Shaping a Minibinder Against a YCII-Related Protein

The surface this binder covers is a helical stretch rich in alanine, proline and leucine, with an arginine and an aspartate toward one end and small loop residues nearby. It belongs to a YCII-related domain-containing protein from Acetobacteraceae. All structures and binding effects here are computed, not measured in a laboratory.

Target: MPQYVVIAWDGTDAGAPARRLAARPAHLDNVAPMVEAGRLKIGGAIVDEAGGMIGSVCILDVASREELDHWLATDPYVTGKVWQKIEVHPMRIAVQARHG

Starting binder, 67 residues: SIRERIKALVLADGMSLETFEWTYDKLENEHPNELRQLERLAEAGEEKAAIDYAKAAQGEVEWLEKN

The two are predicted to dock like this:
């Protein structure tokens, strides 16, 4: 199954933190089934030096790039204009920490 | 205080005092990163952004209380 890293950046305007926070419940609801199905392996926020969220990293196992593109087009962080620059790269997970 | 500045902003925008007190207390006790972000916006003079953030925080805290 192909693996991808998504590196996404929020807007840099003063309203960007509010847009992320407003969309976050819907985003978390949208990704929860992907986590349960093993399709979203890692999801997290990129933070600035003060701990404010400024972007996201997602590492995914999906059936195809088309499936990934559909998810990106429909995710509340995209539809809510939280992510304004999105990079998608094929990748392979080499090592993975076990949770406690 | 920064709490009183934020209070004045959100009450002027129409948030009830009860909603403000509940939201701020939840952030202070349970969500320090979000509180710090709200305070940074207000300290920077970004009044509309701070109001919008406080309203988004109220919605997120309500969602967390359900889930």
């Amino acid at each position: 199954m192909p693996q991808y890293v998504v590196i996404a950046w929020d807007g840099t305007d003063a309203g960007a933190p509010a847009r992320r926070l407003a969309a976050r419940p819907a985003h978390l609801d949208n990704v929860a089934p992907m986590v349960e199905a093993g399709r979203l392996k890692i999801g997290g926020a990129i933070v600035d030096e003060a701990g404010g969220m400024i972007g996201s990293v997602c590492i995914l196992d999906v059936a195809s790039r088309e499936e990934l593109d559909h998810w990106l087009a429909t995710d509340p962080y995209v539809t809510g204009k939280v992510w304004q620059k999105i990079e998608v790269h094929p990748m392979r997970i080499a090592v993975q920490a076990r949770h406690g | 205080s920064i709490r009183e500045r934020i209070k004045a902003l959100v009450l002027a925008d129409g948030m009830s005092l009860e909603t403000f007190e509940w939201t701020y207390d939840k952030l202070e006790n349970e969500h320090p990163n979000e509180l710090r972000q709200l305070e940074r916006l207000a300290e920077a003079g970004e009044e509309k952004a701070a109001i919008d953030y406080a309203k988004a925080a109220q919605g997120e805290v309500e969602w967390l209380e359900k889930n």

The binder meets this surface mainly through helices 3 and 4. Each step makes substitutions in the current lead, initially the starting design.

Imagine a binder differing only by A54M, in helix 4. How would its predicted affinity compare?

Result: It is roughly unchanged. Neither side chain steadily touches the target, so the extra bulk seems to gain nothing.

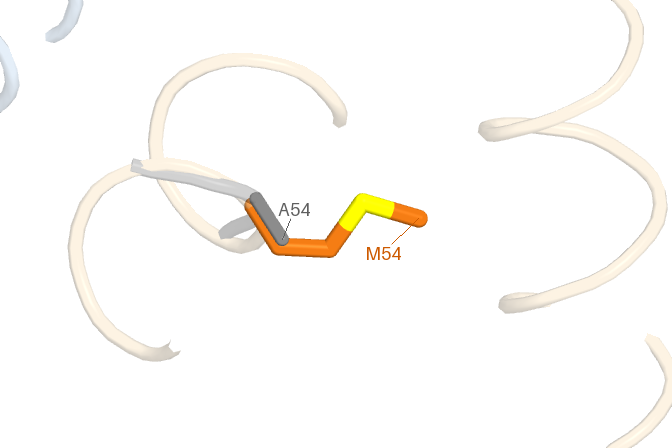
A54M, with no target residue near enough to draw; close-ups show old side chains gray, new ones orange and target residues blue. Dashes in these pictures mark polar contacts in a single prediction; only those that persist from model to model count as bonds in the text.

Does E46R, in a binder loop, do anything to modelled binding?

Result: Yes, it weakens it. Both residues rest on target A14, but binder E60 loses target P25, and binder W63 loses target D29. Reversing the charge may shift the binder's seating.

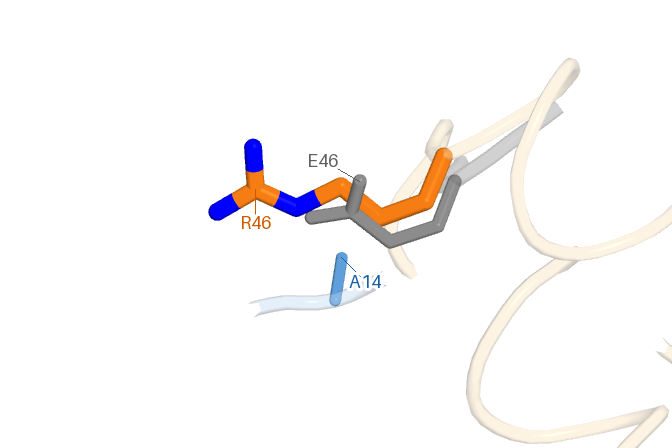
E46R beside target A14.

Is R40K+W63Y, in helices 3 and 4, predicted to bind worse than the current lead?

Result: No, it is about equivalent. Lysine keeps the salt bridge to target D48 but leaves A50. Tyrosine keeps target P25 and the hydrogen bond to D29 but leaves L28. Each preserves much of the original chemistry.

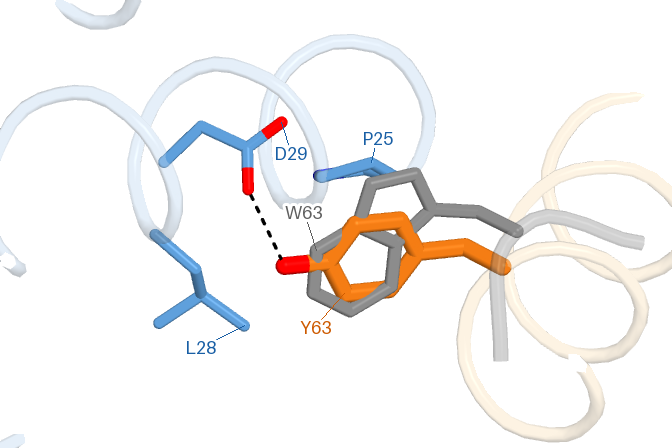
W63Y with target P25, L28 and D29.

With R36S in helix 3, would the modelled binder hold on more firmly?

Result: Yes, more firmly, and it becomes the current lead. The contacts do not explain why. Serine gives up arginine's hydrogen bond to the target's A50 backbone, while binder R40 and W63 lose their links to target D48 and D29, respectively.

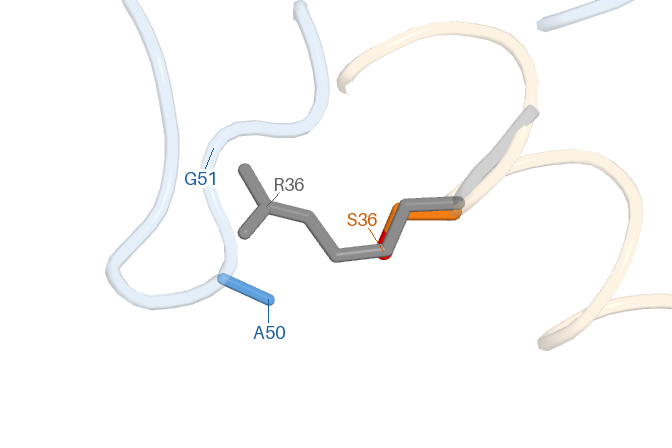
R36S near target A50 and G51.

Compared with the current lead, does R40T+Y53M improve predicted binding?

Result: No, it is on a par. Threonine leaves target A50, while methionine, in helix 4, covers the same nonpolar P17, A18 and L21 as tyrosine. Binder N33 and Q37 gain target G51 and G52, perhaps offsetting losses that include binder E34's salt bridge to target R24.

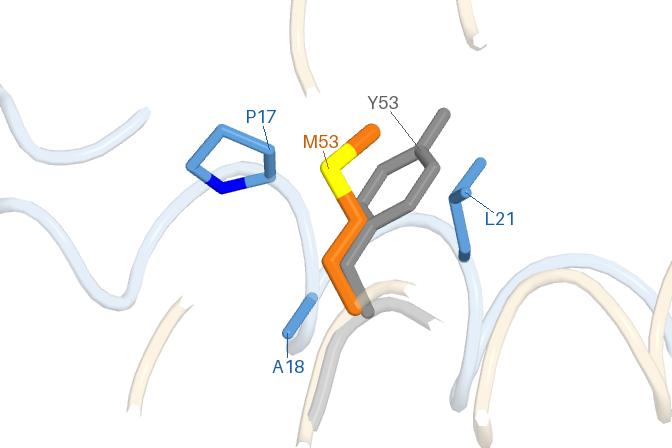
Y53M against target P17, A18 and L21.

Picture L41F+E60Q, in helices 3 and 4. How would predicted affinity compare?

Result: It is comparable. Leucine only grazed target A14, whereas phenylalanine leans on P17. Glutamine stays on target L21 and P25 and swaps the R24 salt bridge for a hydrogen bond. Gains and losses elsewhere may cancel.

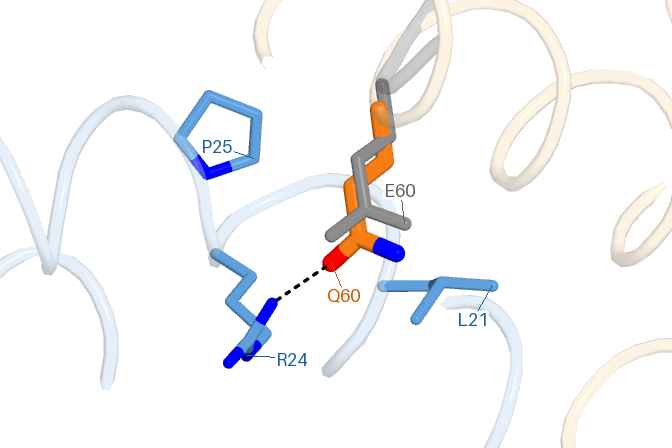
E60Q with target L21, R24 and P25.

Does A57L+E60M, both in helix 4, affect modelled binding?

Result: Yes, it weakens it greatly. Previously, alanine brushed target L21 and glutamate met L21, R24 and P25. Now no reliable binding arrangement emerges, and this pair alone cannot tell us which substitution is responsible.

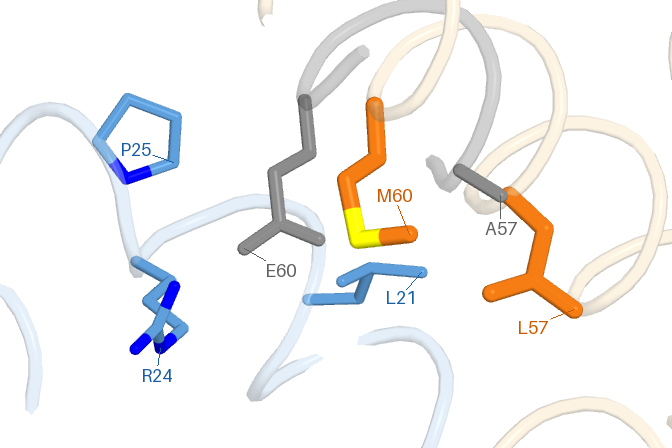
A57L+E60M near target L21, R24 and P25.

Is A57M alone predicted to bind worse?

Result: Yes, far worse. Methionine presses on target L21, and binder E60 loses both L21 and P25. Together with the leucine variant, this suggests that position 57 has little room, and that bulk there props the helices apart.

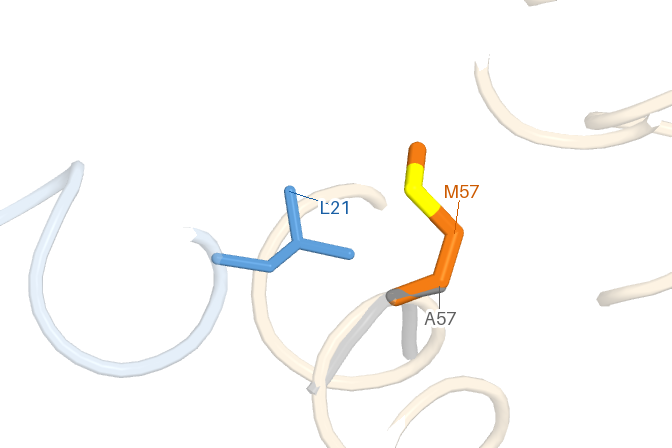
A57M against target L21.

Would R40M give a firmer predicted hold?

Result: No, a less firm one. Arginine lay against target A50, while methionine, though also long, finds no steady partner. Losing that loop contact may matter, although the earlier paired substitutions tolerated it.

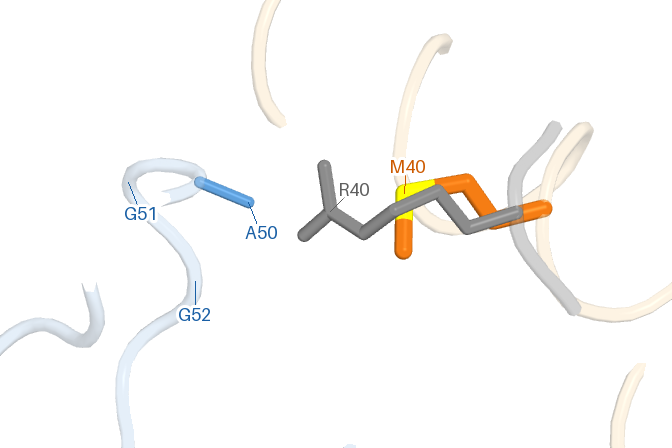
R40M near target A50, G51 and G52.

Does R40N improve modelled binding over the current lead?

Result: No, binding declines. The shorter, polar asparagine also loses target A50. Neither a nonpolar chain nor an amide appears to stand in for arginine without other changes.

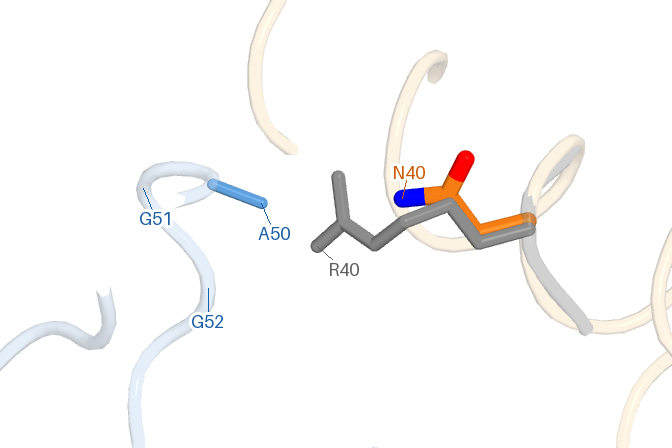
R40N near target A50, G51 and G52.

Suppose the only difference is H31E, in a binder loop. How would predicted affinity compare?

Result: It is higher, and this becomes the current lead. Histidine had no steady target contact, but glutamate forms a salt bridge with target R24, a plausible source of the gain. Binder W63 also recovers its packing and hydrogen bond with target D29.

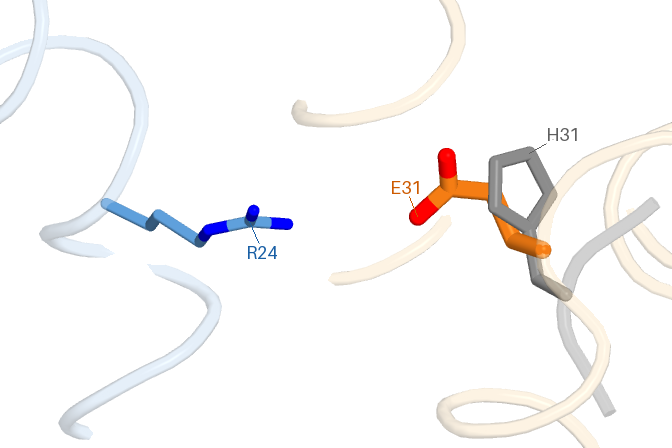
H31E with target R24.

Does E31M+A56E, in that loop and helix 4, alter modelled binding?

Result: Yes, it weakens it sharply. Methionine gives up the salt bridge and merely skims target R24. Glutamate puts a charge where alanine met the target's nonpolar L21 and A22, and binder E60 and W63 slip off P25. Either substitution could contribute.

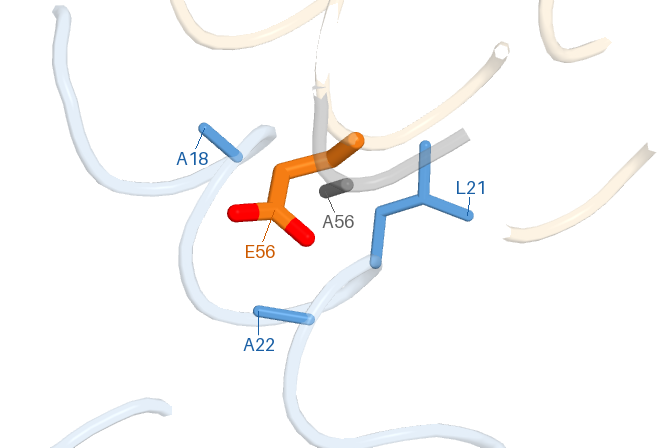
A56E beside target A18, L21 and A22.

Is Y53W+W63Y predicted to bind worse than the current lead?

Result: Yes, much worse. The original rings covered target P17, A18 and L21 at one end and P25, L28 and D29 at the other, but the variant has no dependable placement. Since W63Y was tolerated in an earlier pair, the bulkier tryptophan at 53 is the likelier cause.

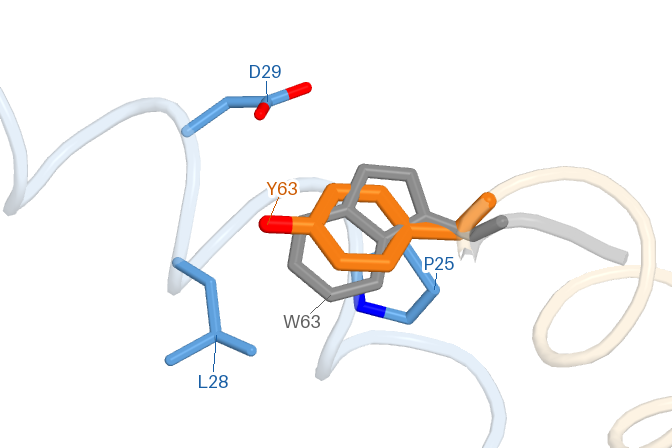
W63Y near target P25, L28 and D29.

Had helix 3 carried E34L, would the modelled hold be firmer?

Result: No, far less firm. Leucine trades the salt bridge with target R24 for packing on L21, and binder E60 loses P25. Other variants lost this bridge at little cost, so leucine's own fit may be part of the trouble.

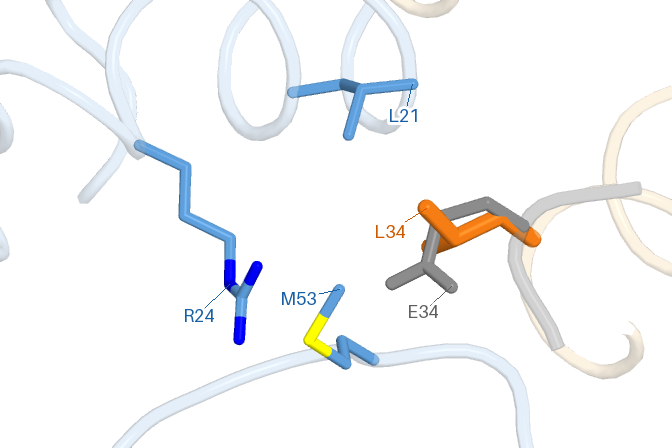
E34L near target L21, R24 and M53.

Does W63Y alone improve predicted binding?

Result: No, it is on a par. Tyrosine reproduces tryptophan's packing on target P25, L28 and D29 and its hydrogen bond to D29, although binder E34 loses its salt bridge. This strengthens the case against Y53W in the earlier pair.

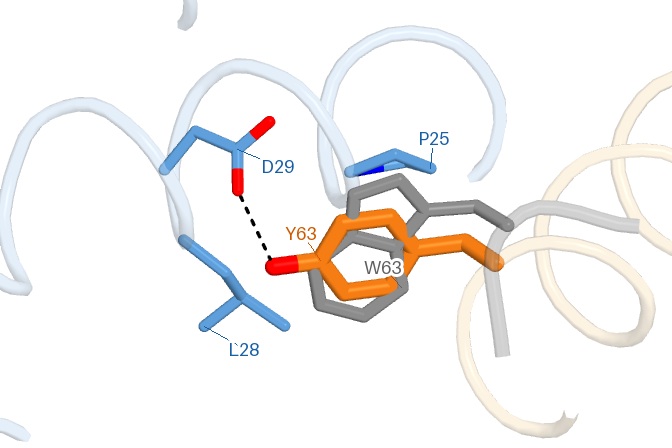
W63Y against target P25, L28 and D29.

Imagine E60Y+W63Y. How would predicted affinity compare with the current lead?

Result: It is higher, and both substitutions are carried forward. Y60 replaces the salt bridge to target R24 with packing across L21, R24 and P25, while Y63 keeps tryptophan's contacts. Because W63Y alone was neutral, the gain probably comes from Y60, whose broad ring suits leucine, proline and arginine's flank.

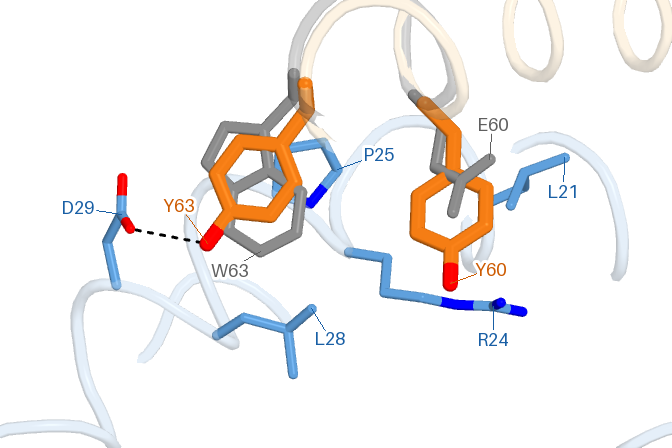
E60Y+W63Y along target L21, R24, P25, L28 and D29.

Does R40N+A56P do anything to modelled binding?

Result: Yes, it weakens it severely. In the current lead, R40 hydrogen-bonds to the target's A50 backbone and A56 sits against target L21 and A22. The variant yields no trustworthy arrangement. R40N was already unfavorable, and proline probably adds to the damage by disrupting helix 4.

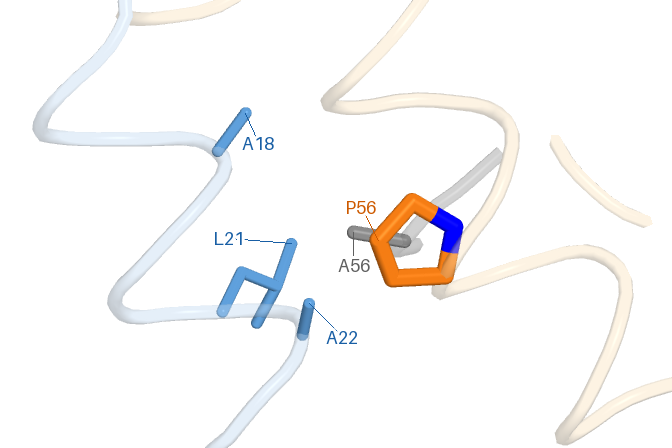
A56P, laid onto the earlier design's pose, near target A18, L21 and A22.

The best design carries H31E+R36S+E60Y+W63Y. It is predicted to bind far better than the start, with a confidently modelled interface.

Final binder: SIRERIKALVLADGMSLETFEWTYDKLENEEPNELSQLERLAEAGEEKAAIDYAKAAQGYVEYLEKN

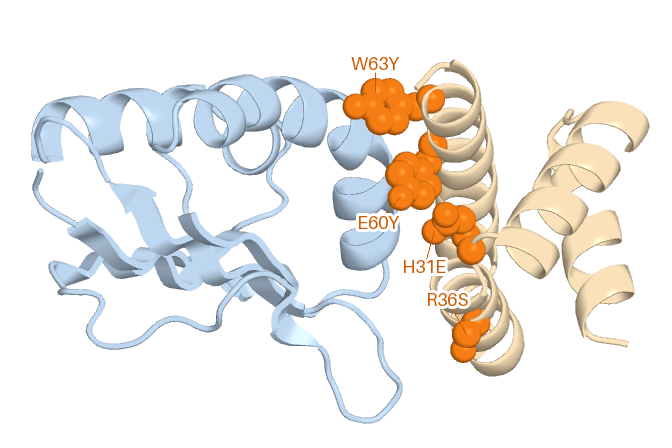
The final complex, with the target pale blue, the binder pale orange and side chains that differ from the start as orange spheres.

What does this target want? The predictions favor a row of rings along binder helix 4: Y53 over target P17, A18 and L21, Y60 across L21, R24 and P25, and tyrosine or tryptophan at 63, covering P25 and L28 and hydrogen-bonding to D29. Between the rings, they favor alanine at 56 and 57.

Around that row, they favor acidic residues near target R24. Binder E34 supplies the final salt bridge, and E31 helped when introduced, though its own bridge is not evident in the final model. Binder R40 holds the target's A50, Q37 rests on P17, and E46 and A49 meet A14. Serine is preferred to arginine at 36, for unclear reasons.

The predictions argue against bulk at 57, leucine at 34, arginine at 46, and methionine or asparagine at 40. Tryptophan at 53 and glutamate or proline at 56 also look risky, though each was tried only alongside another substitution.